Reading a minibinder interface on CutA

The target is CutA, a bacterial divalent-cation tolerance protein, with this sequence: MSAVAVFITAANAREARRLATALVAERLAACVTDAGVVHSVYRWKGRVERARERLLIAKTRRARLAALVARVKTLHSYDVPEAVALPIVGGNPAYLTWVERETDQRATVPSTRRGVSRAADRAATFSITRRPSSSSRNRG

The starting design is a helical minibinder of 75 residues: DDENRRRKIEIVIKLLILARQLKAARRRGNEELARAIADIIMEKLDELEEIDGDGEFEDIADDINDLVNAVLGRR

The site on CutA spans a helix, strands and nearby loops. It is rich in arginine, including R14 and R17 on the helix and R47, R50, R52 and R54 on the strands. The starting binder faces it with its acidic second and third helices and its C-terminal tail. All structures and binding effects here are model predictions, so experiments could tell a different story. Substitutions are always in the binder, and each variant is compared with its parent, the best design so far.

The first variant, D to S at position 62 with L to I at position 72, is predicted to weaken binding. In the third helix, D62 hydrogen bonds to the backbone of target A13 and R14 and forms a salt bridge with R14. Serine keeps only the R14 backbone bond among these, plausibly because it is shorter and uncharged. Tail residue 72 also moves from target R50 to A51, so either substitution could be responsible. The starting design remains the parent.

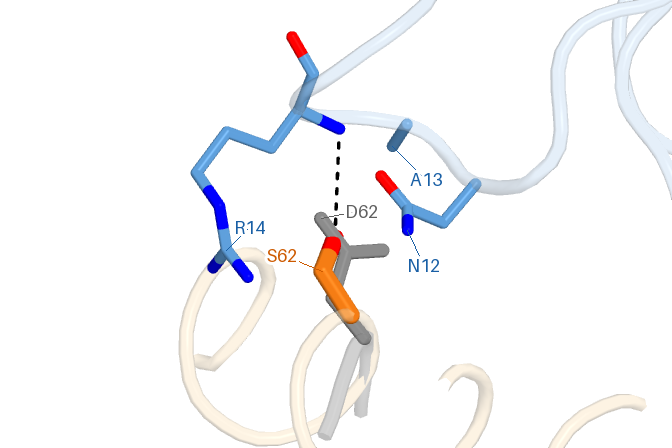
D to S at position 62 beside target N12, A13 and R14, with the old side chain gray, the new one orange and the target blue. These views use one predicted model apiece and draw its polar contacts as dashes; a bond that most other predictions lack is treated as absent in the text.

Combining M to W at position 42 with R to P at position 74 scores level with the parent. In the second helix, methionine rests against target H39 and R52; the larger tryptophan also covers R50 and A51 and hydrogen bonds to H39. Tail residue 74 only grazes the target before and after. The broader contact brings no net gain, and neither substitution is kept.

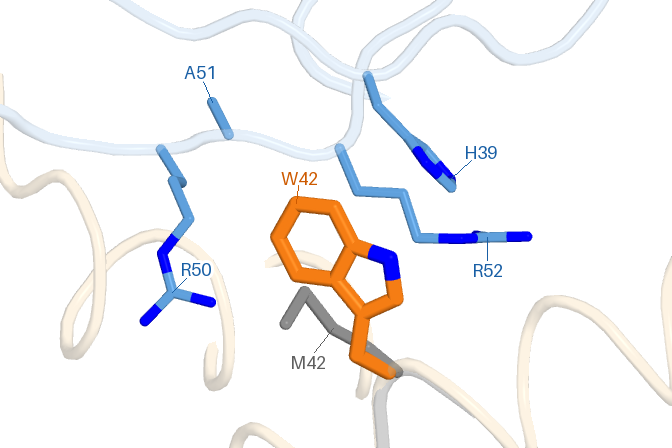
M to W at position 42, with target H39, R50, A51 and R52.

The next variant takes M to W at position 42, A to F at position 70, G to P at position 73 and R to P at position 74. It is expected to enhance affinity and becomes the parent. The binder shifts, with W42 against target R50, A51 and R52, and P74 against target Y78. Binder R75 gains hydrogen bonds to target T9 and Y42, although N65 and N69 lose bonds to target R52. Only F70 and P73 distinguish this from the previous variant, yet neither makes steady contact. They may help indirectly, with consecutive prolines perhaps stiffening the tail so that R75 settles into place.

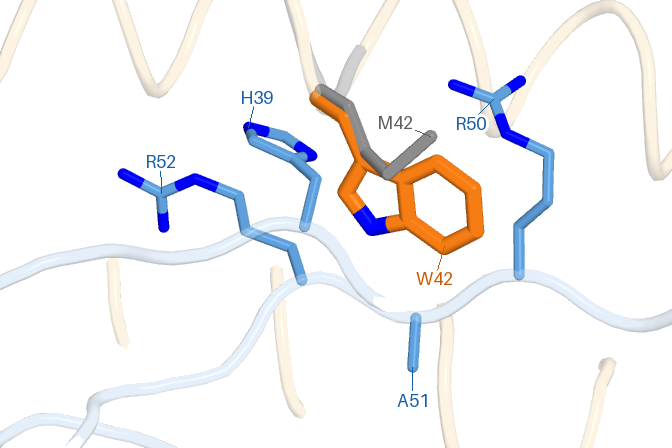
M to W at position 42, overlaid in the new pose near target H39, R50, A51 and R52.

With E to R at position 32, W to M at position 42, N to Q at position 65 and P to K at position 74, the design scores below its parent. Residue 32 stays clear of CutA, methionine gives up target R50 and A51, and Q65 trades backbone bonds for a hydrogen bond to target R52. Lysine still touches target Y78, but neighboring R75 loses that contact and its bonds to target T9 and Y42. A looser tail or the smaller residue 42 could explain the drop, and the variant is dropped.

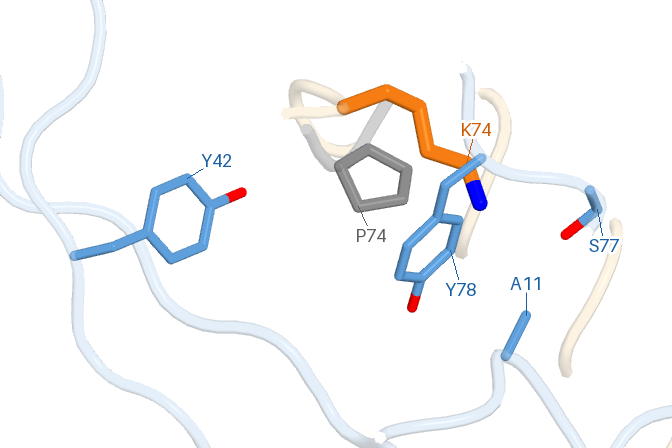
P to K at position 74, with target A11, Y42, S77 and Y78.

Pairing L to M at position 45 with D to A at position 62 is predicted to weaken binding greatly. The parent's L45, in the second helix, lies against target R52 and bonds to it through the backbone, while D62 grips the start of the target helix. Alanine cannot make side-chain hydrogen bonds, and methionine is more flexible than leucine. No reliable binding pose emerges, so these are only possible causes, and the parent stays.

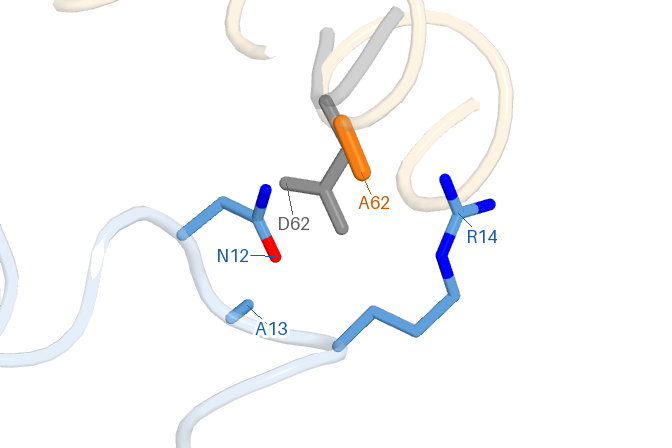
D to A at position 62, with target N12, A13 and R14.

A variant carrying D to Q at position 39, L to E at position 45, I to V at position 60 and R to T at position 75 scores far below the parent. Its placement is uncertain, but the parent shows what is at stake. Binder D39 pairs with target R50, L45 supplies a nonpolar contact, and residue 60 has no steady partner. R75 lies against target Y42, W44 and Y78 and forms salt bridges with E53 and E82, a job for which threonine lacks both length and charge. None is retained.

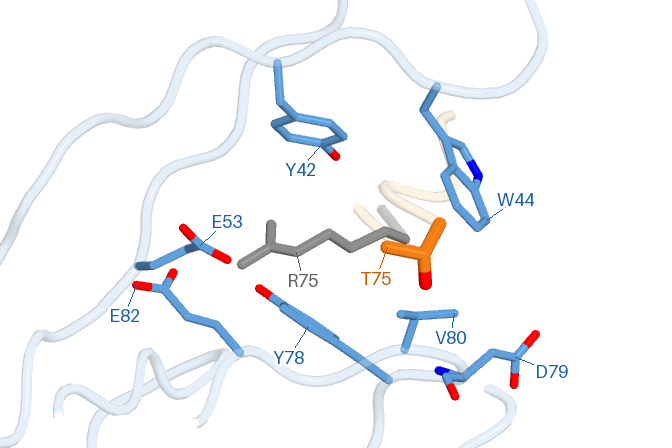
R to T at position 75, laid onto the parent's pose near target Y42, W44, E53, Y78 and E82.

Changing L to Q at position 67 and R to D at position 75 is expected to reduce affinity. Residue 67 makes no lasting target contact in either form. Aspartate abandons the arginine's whole network and merely brushes target K45, while the binder shifts and P74 leaves target Y78. Repulsion from target E53 and E82 is a reasonable inference, though Q67 could also disturb the binder's fold. The parent is unchanged.

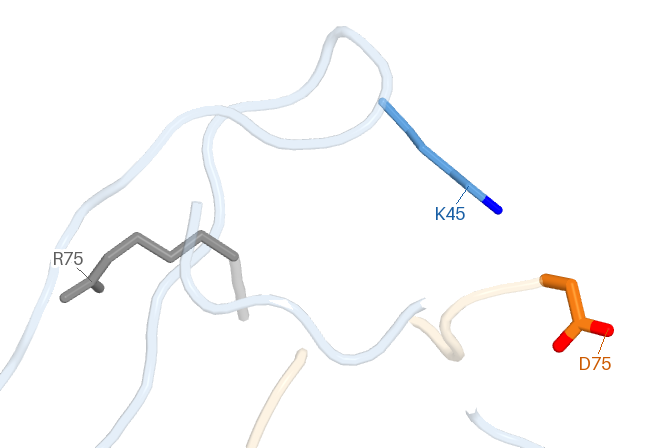
R to D at position 75, overlaid in the new pose beside target K45.

Next come A to R at position 19, L to R at position 45, E to Q at position 58 and P to V at position 74, which together score far below the parent. The complex has no dependable pose. Residue 19 is off the interface in the parent, but R45 would put positive charge beside target R52, Q58 cannot keep the salt bridge to target R17, and valine replaces the proline on target Y78. Any could contribute, and all are discarded.

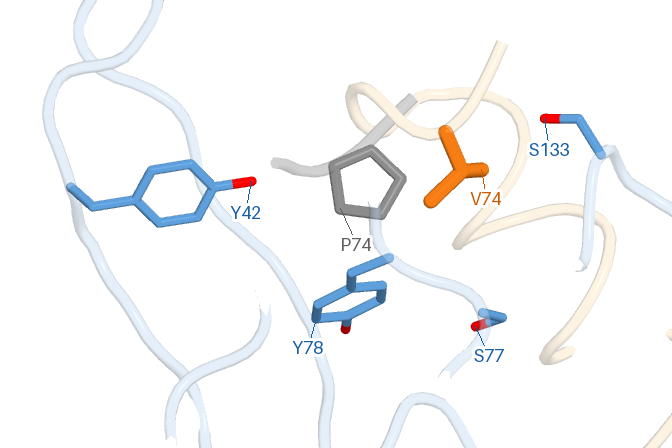
P to V at position 74, laid onto the parent's pose with target Y42, S77, Y78 and S133.

Substituting I to G at position 13 and N to Q at position 65 is predicted to strengthen binding, giving a new parent. In the third helix, N65 bonds to the backbone of target A11 and R52. The longer glutamine instead leans on target N12 and hydrogen bonds to R52, and the pose shifts. Residue 13, in the first helix, has no steady contact, but an indirect effect remains possible. Q65 also appeared in an earlier, lower-scoring variant, so it does not guarantee a gain.

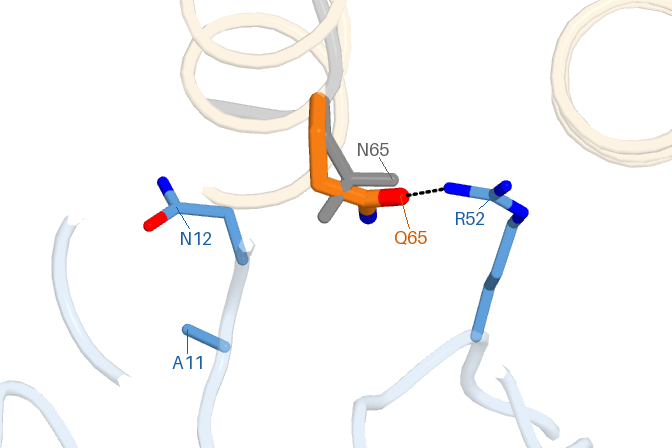
N to Q at position 65, overlaid in the new pose with target A11, N12 and R52.

The set I to W at position 51, E to Q at position 58, D to Q at position 66 and R to A at position 75 is expected to reduce affinity sharply. Residue 51 has no steady contact in the parent, whereas E58 pairs with target R17 and D66 with target R14 and N12. Neutralizing both while truncating R75 probably undermines both ends of the interface. The binder cannot be placed reliably, and the parent stands.

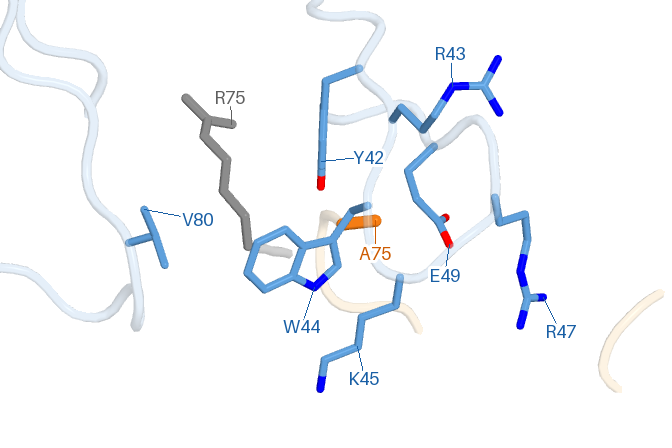
R to A at position 75, laid onto the parent's pose near target Y42, W44, R47 and V80.

With E to L at position 31 and L to D at position 45, predicted binding is much weaker. The parent's E31 only skims target R47, which makes position 45 the likelier cause. Aspartate might seem a natural partner for target R52, but leucine may serve by covering the arginine's nonpolar stem. There is no trustworthy pose to confirm this, and the pair is set aside.

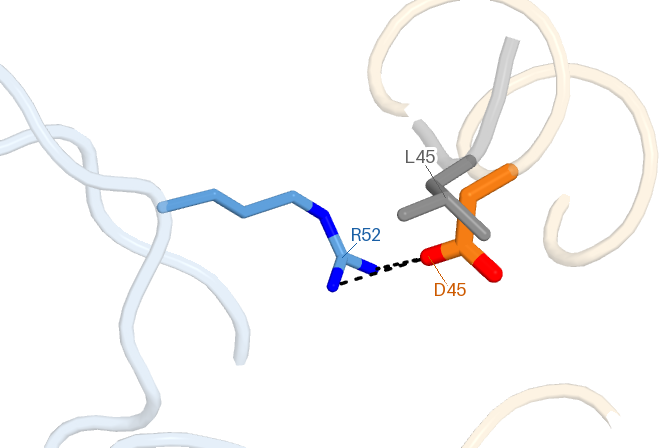
L to D at position 45, beside target R52.

The combination of L to Y at position 45 and D to S at position 66 scores far below the parent. Tyrosine may be too bulky for leucine's place on target R52, and serine cannot reproduce the D66 salt bridge to target R14. Without a credible pose the two effects cannot be separated, and neither change is carried forward.

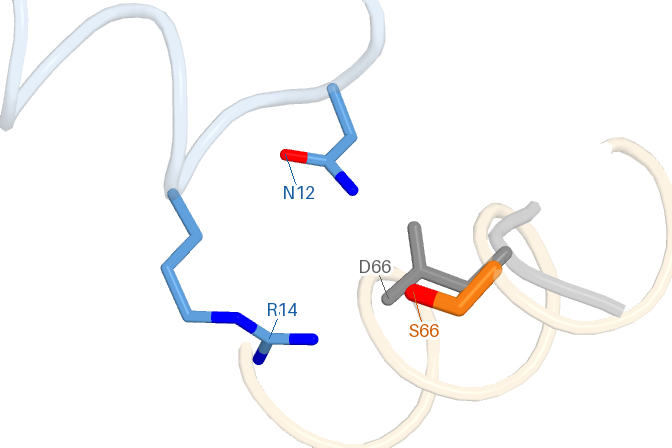
D to S at position 66, laid onto the parent's pose with target N12 and R14.

Making K to E at position 14, A to R at position 24, K to R at position 44 and L to F at position 72 scores above the parent and replaces it. None of these residues holds a steady target contact before or after. Elsewhere, binder W42 regains target H39, Q65 settles against target R52, and R35 moves from target R47 and E49 toward the like-charged R50. These small rearrangements do not clearly explain the gain.

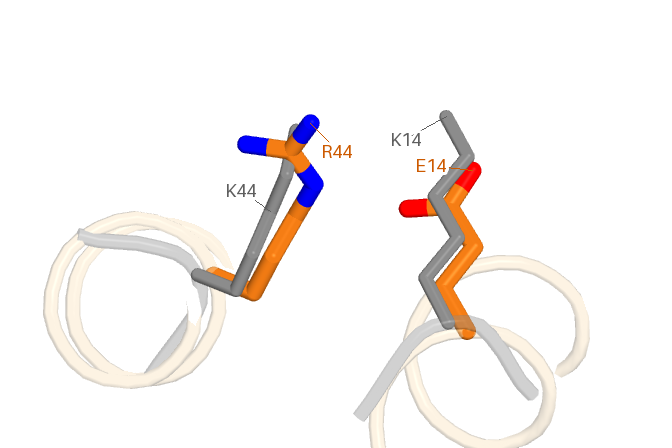
K to E at position 14 and K to R at position 44, with no target residue near enough to draw.

Introducing D to F at position 62 and R to Y at position 75 is predicted to weaken binding severely. Phenylalanine cannot accept the hydrogen bonds that D62 takes from the backbone of target A13 and R14. Tyrosine might suit the aromatic neighbors of R75 but offers no positive charge to target E53 and E82. No convincing pose forms, and the parent is kept.

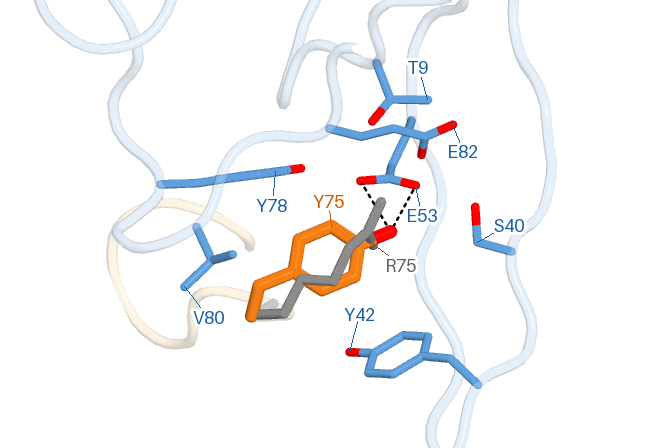
R to Y at position 75, with target T9, Y42, E53, Y78 and E82.

The pair E to A at position 58 and Q to D at position 65 scores far below the parent and is not adopted. Alanine loses the contact with target A13 and the salt bridge to R17. D65 touches target N12 and replaces glutamine's hydrogen bond and packing on R52 with a salt bridge. Either that bridge fails to offset the loss at position 58, or aspartate is itself a poor fit.

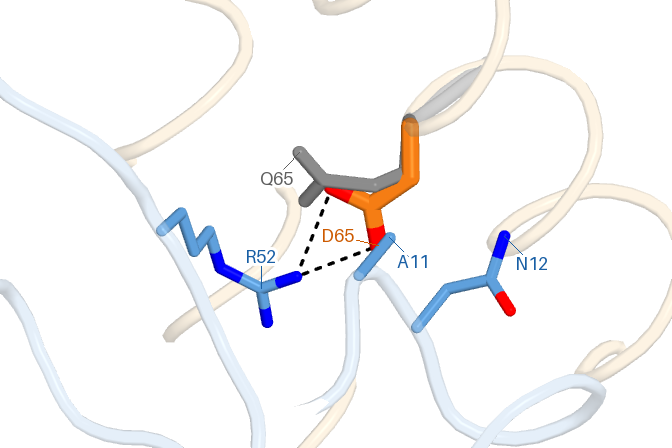
Q to D at position 65, overlaid in the new pose with target A11, N12 and R52.

A variant with E to N at position 58, D to Q at position 59, D to L at position 62 and R to F at position 75 is expected to reduce affinity greatly. It strips away acids that face target A13, R14 and R17, along with the tail's charged anchor. That loss of complementary charge may be why no reliable pose is found, and the parent remains.

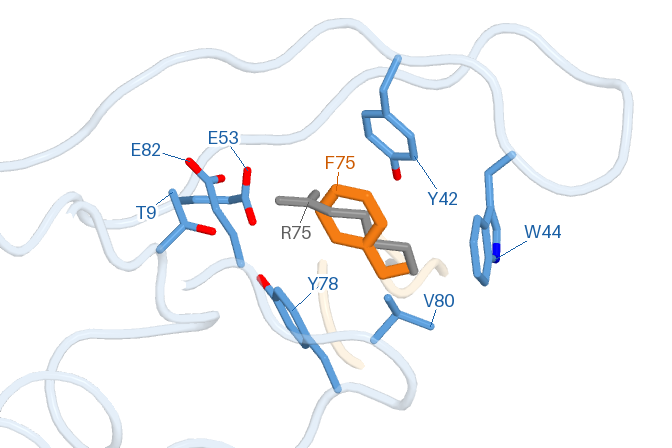
R to F at position 75, with target Y42, W44, E53, Y78 and E82.

The best design is that parent, which scores far above the start and has a confidently predicted interface. It carries G13, E14, R24, W42, R44, Q65, F70, F72, P73 and P74: DDENRRRKIEIVGELLILARQLKRARRRGNEELARAIADIIWERLDELEEIDGDGEFEDIADDIQDLVNFVFPPR

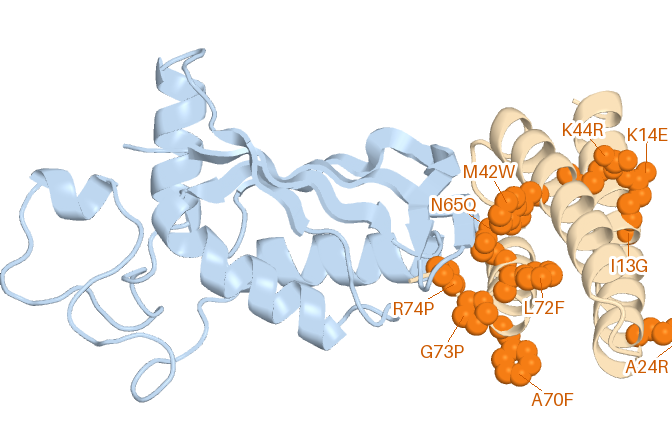
The final complex, with the target pale blue, the binder pale orange and side chains that differ from the start as orange spheres.

The predictions favor an acidic binder face against this arginine-rich site. E58, D59, D63 and D66 meet target R14 and R17, while D62 accepts backbone hydrogen bonds at the start of the target helix. Binder E31, D39, D46 and E49 pair with target R47, R50, R52 and R54, respectively. Around target R52, the preferred arrangement also includes uncharged side chains: leucine at 45, tryptophan at 42 and glutamine at 65. At the tail, prolines at 73 and 74 lead into an arginine at 75, which suits the target's aromatic and acidic pocket.

The models argue against removing the acids at 58, 62 and 66, or replacing L45 or R75, since every variant doing so scores lower. Because substitutions always come in groups, these preferences are inferences from recurring patterns, and an added contact or salt bridge alone is no assurance of better predicted binding.